The target is a DNA-binding transcriptional regulator of the HxlR family, from Actinomycetes.

Target sequence: MRSSPGVPFCPIERSLQVVGERWTLLVLREAVSGATRFSEFRDALGVAADVLSDRLATLVRAGVLEKRPYQEAGARLRESYHLTPAGEELRLVLGALQEWGDRHLPIEGGPVARAVTRDGVPVHVAFADDACAAHPAPEVEFVRRSPPADWPGRRAQPAATKVAKGLARPSTSSTSASSSPPGP

Starting minibinder sequence: MSLLERFRERVPDAEVIFESEQLVVFRLDNLFFIIHKPKELLNVAEVDQPDADYDEADFWQLLYSNVYDLTADEALEAAVELAEEARRRR

This is the structural model for those sequences.
């Protein structure tokens, strides 16, 4: 395994390495809504297969999605994409984005989305303390420590486009070389 | 030389099984070599059912199915090595 020369100290910056591309968050939104198959993502988003495949692979490498085999009768084995526990936590990010977007970027006809519990109770994203009391966003400070003086510098720029994130061990829906998918 | 031309030169026995404006896919036994022509990307996938029907979306998913930070040279050398290994297993 090769390590990046520079891991960002800022956790928001590290998160943006996973979700910082526009299509990536929209793919995640479809996964939260129940999409699991490549065709479901493609049909919902209308994004080119090149781009969609890259975004799904990024989410799998980061442990947000995991692949599972599936096979319809008479068809070859394929893979579907499923939220992991780490991926489920990103529901909060999507919830915050949709609330902000509906409030501050309104469209004709009014708000289009809301979050509800399984029993249909409307919910919203909030900062809550250990006693579950909510705190308005302007009252919340983000505090962080400074990086150590010897923190590794900037991470290297990814290799331009000559190798799409590297040559993986050969793998399909059911076969692999060593150094298989991200995560181990 | 392009990555595609270099691959053809190094693995001349692989057969083209799919080609579009952006992709070329070669096969050698149960190995697929997926090349993104404009971006100079290469991945190698070992498949259980090499004779099954694959469409372009399948090849896009295979291109990105495993992720390493390899240069085009490193990817080509790895592909050649896997091709040689496959021939030795015959």
């Amino acid at each position: 395994m090769r390590s990046s020369p520079g891991v960002p100290f800022c956790p928001i910056e590290r998160s943006l390495q996973v979700v910082g591309e526009r299509w990536t968050l929209l793919v995640l939104r479809e996964a939260v809504s129940g999409a699991t198959r490549f065709s479901e993502f493609r049909d919902a988003l209308g994004v080119a297969a090149d781009v969609l495949s890259d975004r799904l692979a990024t989410l799998v490498r980061a442990g947000v999605l995991e692949k599972r085999p599936y096979q319809e009768a008479g068809a070859r084995l394929r893979e579907s994409y499923h939220l992991t526990p780490a991926g489920e936590e990103l529901r909060l990010v999507l919830g915050a984005l949709q609330e902000w977007g509906d409030r501050h970027l309104p469209i004709e006809g009014g708000p289009v989305a809301r979050a509800v519990t399984r029993d249909g109770v409307p919910v919203h994203v909030a900062f809550a303390d250990d006693a579950c009391a909510a705190h308005p966003a302007p009252e919340v400070e983000f505090v962080r420590r400074s990086p150590p003086a010897d923190w590794p510098g900037r991470r290297a720029q990814p290799a331009a486009t000559k190798v799409a994130k590297g040559l993986a061990r050969p793998s399909t829906s059911s076969t692999s070389a060593s150094s298989s998918p991200p995560g181990p | 030389m392009s990555l595609l031309e270099r691959f053809r030169e190094r693995v001349p026995d692989a057969e083209v099984i799919f080609e579009s404006e952006q992709l070329v896919v070669f096969r050698l036994d149960n190995l697929f070599f997926i090349i993104h022509k404009p971006k100079e990307l290469l991945n190698v996938a070992e498949v259980d059912q090499p004779d099954a029907d694959y469409d372009e979306a399948d090849f896009w998913q295979l291109l990105y199915s495993n992720v390493y930070d390899l240069t085009a040279d490193e990817a080509l050398e790895a592909a050649v090595e896997l091709a040689e290994e496959a021939r030795r297993r015959r």

All structures and outcomes described here are computed predictions rather than measurements, and real binding may differ.

The first design combines Q49H and D58M, and its predicted binding is, in short, far worse. In the starting binder, which serves as the template, loop residue Q49 and helix 2 residue D58 both rest against target R76, and D58 forms salt bridges with target R76 and R78. The variant cannot be placed reliably on the target. Methionine has no charge to offer the arginines, a plausible cause, although its effect cannot be separated from that of the histidine.

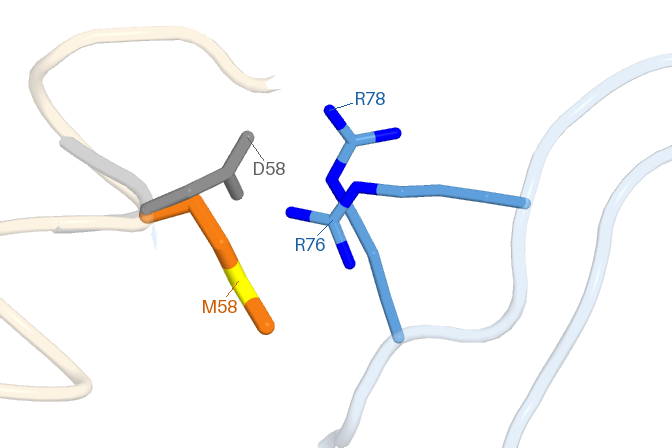
D58M beside target R76 and R78, with the old side chain in gray, the new one in orange and target residues in blue. Only one of the repeated predictions is pictured each time, with dashes for its possible hydrogen bonds; some don't hold up in repeat predictions, and the text doesn't count them.

With N43L and Q61A, the computed affinity comes out far behind the template's. Binder N43, in strand 4, only grazes target L167. Binder Q61, in helix 2, lies against target F38 and makes a hydrogen bond to target Y81 and a backbone hydrogen bond with target S53. No dependable complex emerges after the changes. Trimming the well-connected glutamine seems the likelier cause, but neither change is tested alone.

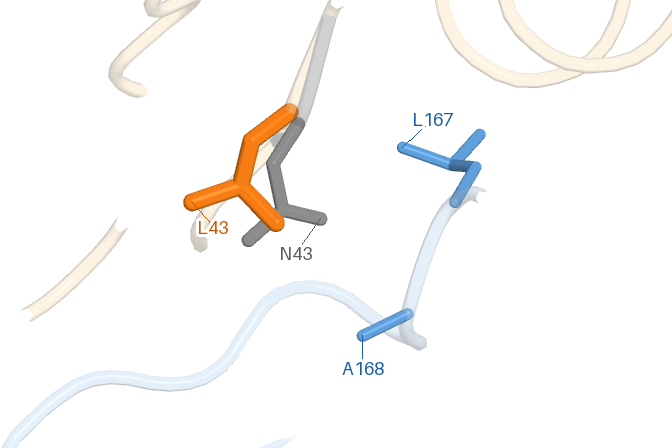
N43L, shown with target L167 and A168.

Modeling suggests that E74Y greatly loosens binding relative to the template. Binder E74, in helix 3, has no lasting contact with the target, yet the tyrosine variant has no well-defined binding position. The contacts do not explain the loss.

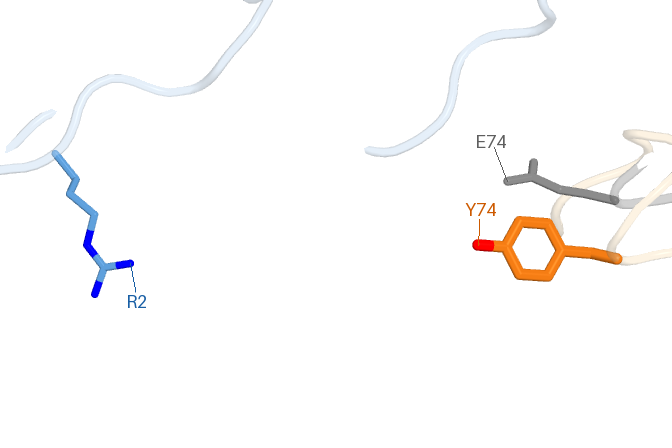
E74Y, shown with target R2.

The design carrying L41R and L70I is expected to bind much more loosely than the template. Binder L41, in strand 4, has no regular target partner, while loop residue L70 sits against target G166. The variant finds no convincing fit. A new charge or a differently branched side chain could disturb local packing, but the pair leaves the cause open.

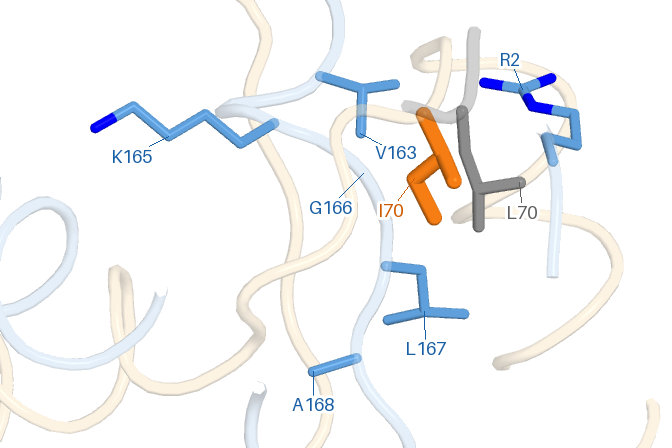
L70I, shown with target residues including K165, G166 and L167.

For E40M, the prediction is, in a word, neutral. Neither glutamate nor methionine at this strand 4 position engages the target consistently, which fits the outcome even though the binder shifts. The starting design remains the template.

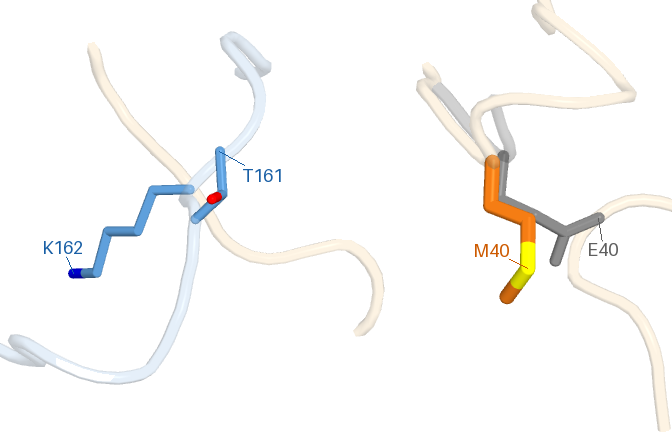
E40M, shown with target T161 and K162.

Set against the template, the A57D variant comes out ahead in predicted affinity. The binder's alanine, in helix 2, leans on target F38. Aspartate preserves that contact and also reaches target R42, forming a salt bridge as the binder adjusts its position. The gain probably comes from pairing with a nearby positive charge without giving up existing packing. A57D is carried forward into the template.

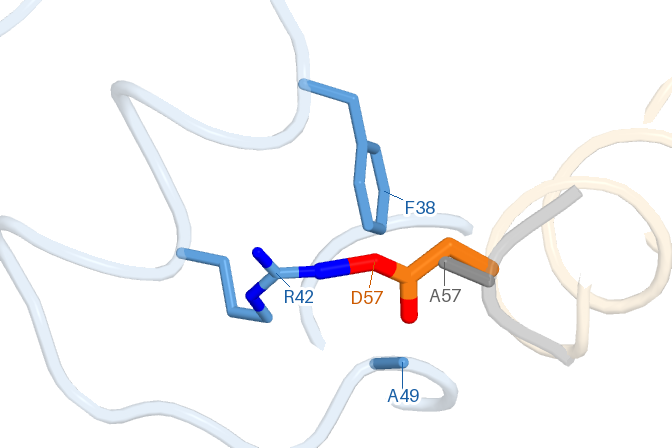
A57D, shown with target F38, R42 and A49.

The calculations suggest that Y64K sharply weakens binding. In the template, this helix 2 tyrosine hydrogen-bonds to target D50 and lies across target D50, S53 and D54. Lysine might seem a natural partner for two aspartates, but it yields no trustworthy bound arrangement. The patch appears to favor a broad ring with a polar tip over a flexible, positively charged chain.

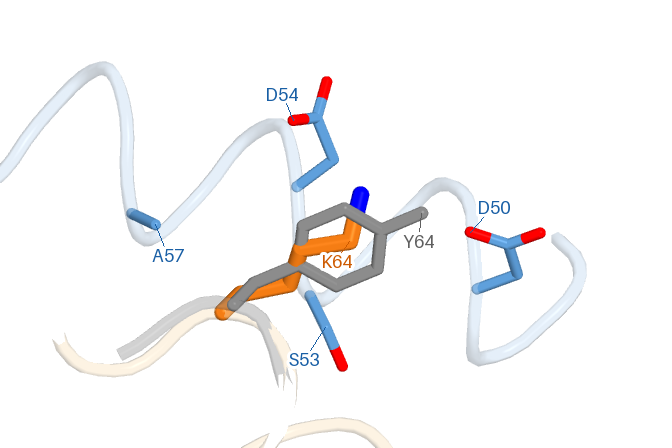
Y64K, shown with target D50, S53, D54 and A57.

Together, D58F and Y64Q give a design predicted to hold the target far less tightly than the template does. Phenylalanine cannot reproduce the salt bridges from binder D58 to target R76 and R78. Glutamine can form hydrogen bonds, but lacks the ring that binder Y64 lays over target D50, S53 and D54. The binder's placement becomes uncertain, and either change could be responsible.

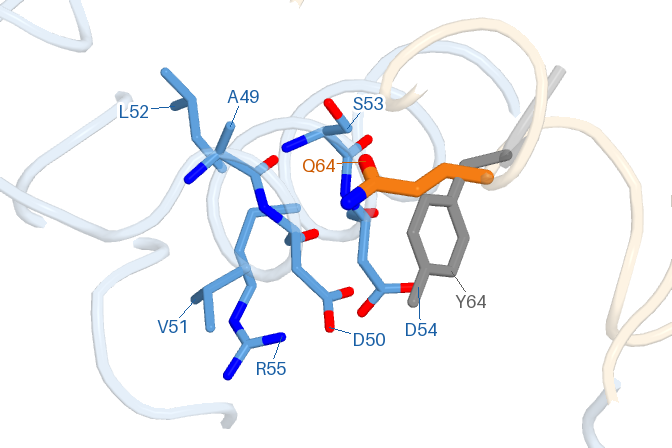
Y64Q, shown with target residues A49 through R55.

The computed verdict on V67Y with Y68E is simply better. In the binder loop after helix 2, V67 only brushes target R61, whereas the larger tyrosine packs against it in a shifted complex. Binder position 68 has no persistent contact just before or after the change. An aromatic ring suits the flat end of an arginine and may supply the gain, though neither change is isolated. Both join A57D in the template.

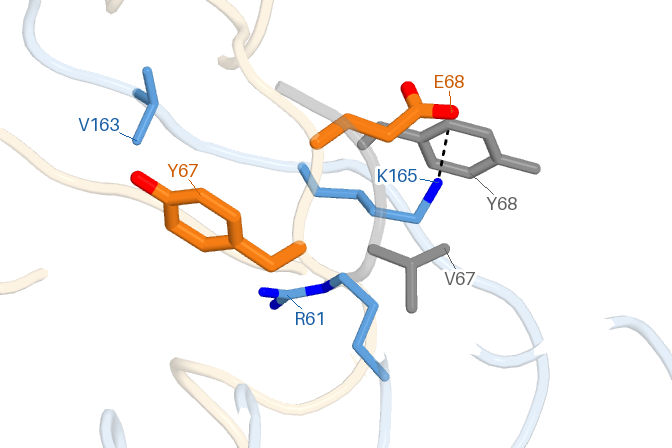
V67Y and Y68E, shown with target R61, V163 and K165.

The predicted affinity of the H36S variant comes out about even with the template's. Binder H36, in strand 3, hydrogen-bonds to target D50, and the shorter serine loses that contact. As the binder moves, its K39 comes to pack against the same aspartate, which may compensate. The hydrogen bond thus looks dispensable, but with no gain the template keeps histidine.

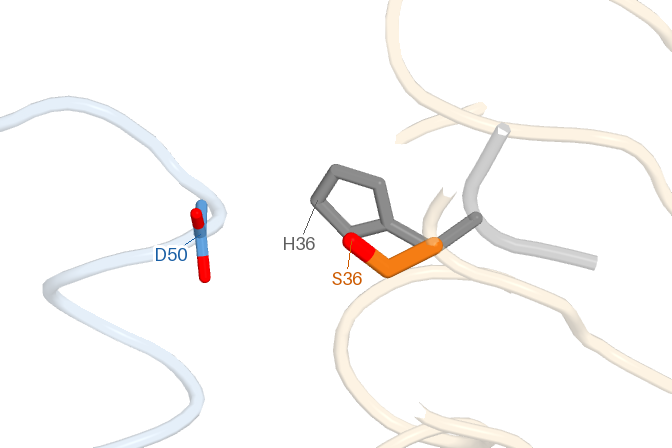
H36S, shown with target D50.

The modeled complex suggests that D48S loosens binding. Neither side chain at this loop position holds a contact with the target, but the binder settles differently: its W60 gains a backbone hydrogen bond with target S53, and its H36 loses the bond to target D50. Since H36S gives up that same bond at no evident cost, the contacts offer no clear explanation.

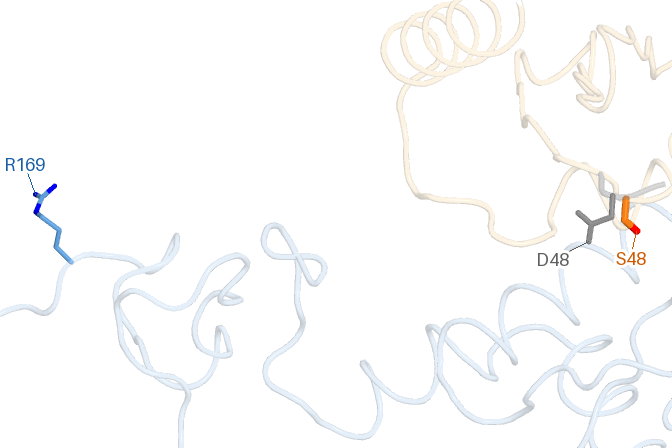
D48S, shown with target R169.

The A52G design is expected to bind more tightly than the template. The binder's loop alanine rests on target R76, while glycine hardly reaches it, so added contact at this position cannot account for the result. Glycine permits backbone conformations that are unfavorable for alanine, and may let the loop sit more comfortably in the shifted complex. A52G becomes part of the template.

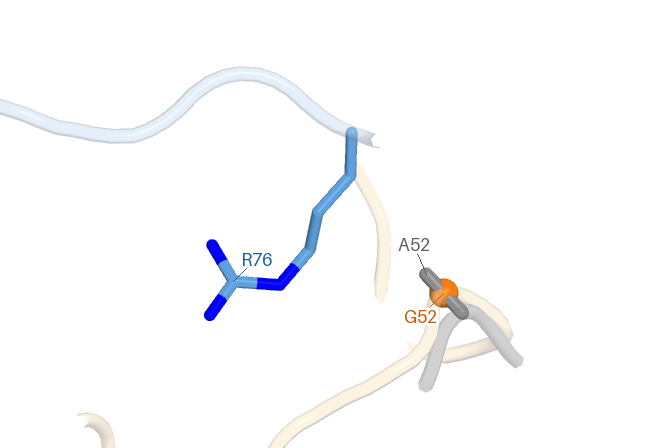
A52G, shown with target R76.

Summed up briefly, the prediction for G52E with D58Q is much worse. Binder G52 only skims target R76, but D58 packs against it and pairs with both target R76 and R78. The variant has no reliable docking position. Glutamine is polar but uncharged, and an acid in the nearby loop apparently does not substitute for the one removed. Losing glycine's flexibility may also contribute.

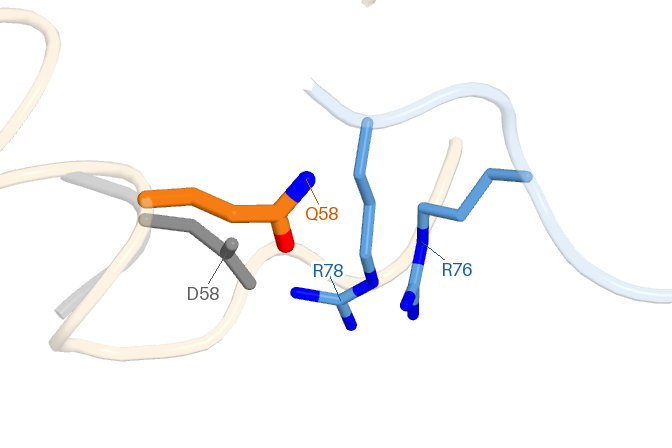
D58Q, shown with target R76 and R78.

For Y64L, the computed affinity falls far behind that of the template. Leucine still touches target S53 and D54 and adds target A57, but gives up tyrosine's packing and hydrogen bond with target D50. In the shifted complex, binder H36 also loses its bond to target D50, while binder W60 gains a backbone hydrogen bond with target S53. Read alongside the lysine and glutamine variants, this suggests that the site needs both tyrosine's flat surface and its reach to the aspartate.

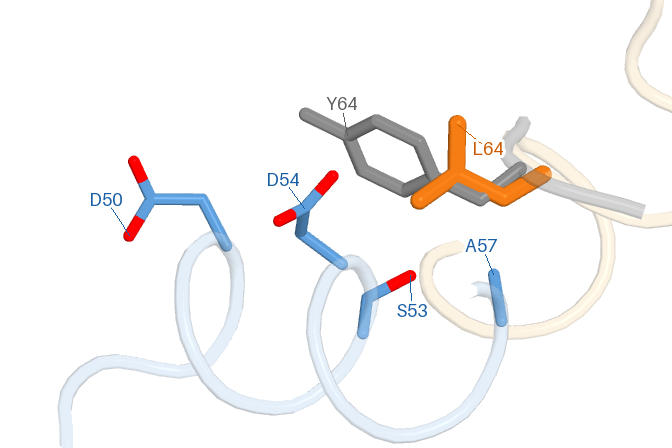
Y64L, shown with target D50, S53, D54 and A57.

The modeled complex indicates that Y54I greatly weakens binding. Both tyrosine and isoleucine at this loop position contact target R76. With isoleucine, however, the binder moves, and its D58 loses both packing and a salt bridge with that arginine. The tyrosine may therefore help hold the arginine where the aspartate can reach it, a task less suited to a short, branched side chain.

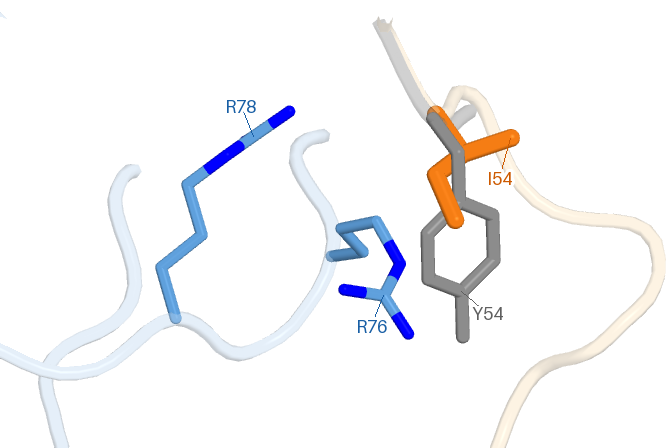
Y54I, shown with target R76 and R78.

With Y54R, binding is predicted to be looser than the template's. The new arginine still lies against target R76 in a shifted complex, but brings two positive charges close together. Repulsion is a reasonable explanation. The penalty is smaller than for isoleucine, perhaps because arginine's long chain and flat end imitate some of tyrosine's packing. The template keeps Y54.

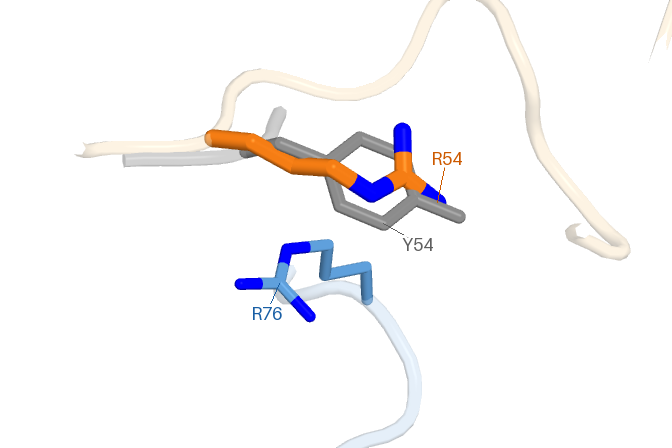
Y54R, shown with target R76.

The best design overall carries A52G, A57D, V67Y and Y68E. It is predicted to bind far better than the starting design, and its interface is modeled with confidence.

Final sequence: MSLLERFRERVPDAEVIFESEQLVVFRLDNLFFIIHKPKELLNVAEVDQPDGDYDEDDFWQLLYSNYEDLTADEALEAAVELAEEARRRR

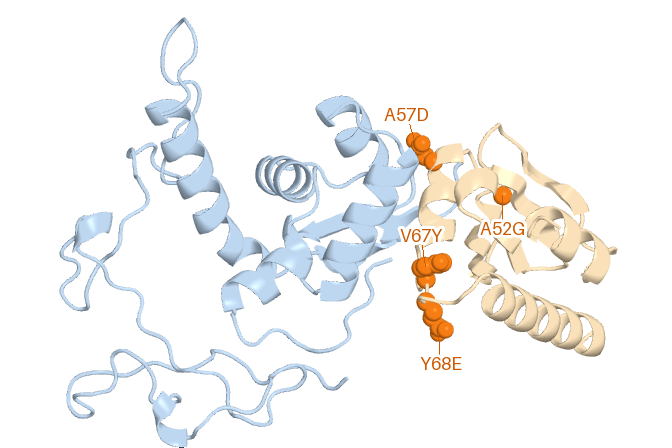
The whole final complex, with the target in pale blue, the binder in pale orange and side chains that differ from the start as orange spheres.

The predictions favor a binder whose helix 2 and preceding loop meet the target's arginines with acids and close packing. Aspartate at binder position 57 pairs with target R42 while resting on target F38. Binder D58 pairs with target R76 and R78, and every design that replaces it fares much worse, although each also carries another change. Binder Q49, D53 and Y54 surround target R76, with Q49 also bonding to the backbone of target L77. In this loop, tyrosine is favored over isoleucine or arginine at 54, and glycine over alanine at 52.

At the acidic patch around target D50, the predictions favor tyrosine at binder position 64, where neither a positive charge nor an aliphatic side chain suffices. Binder W60, K39 and H36 also meet target D50, though the histidine appears replaceable. Binder Q61 links target F38 and Y81 and seems worth preserving. Binder Y67 and E68 are favored as a pair, but their structural role is less certain, since Y67 lies against target M1 rather than R61 in the final complex.

The changes to avoid are chiefly those that remove the binder's tyrosine at 54 or 64 or its acid at 58. Positions without a lasting target contact also call for care, as the predicted losses with E74Y and D48S show.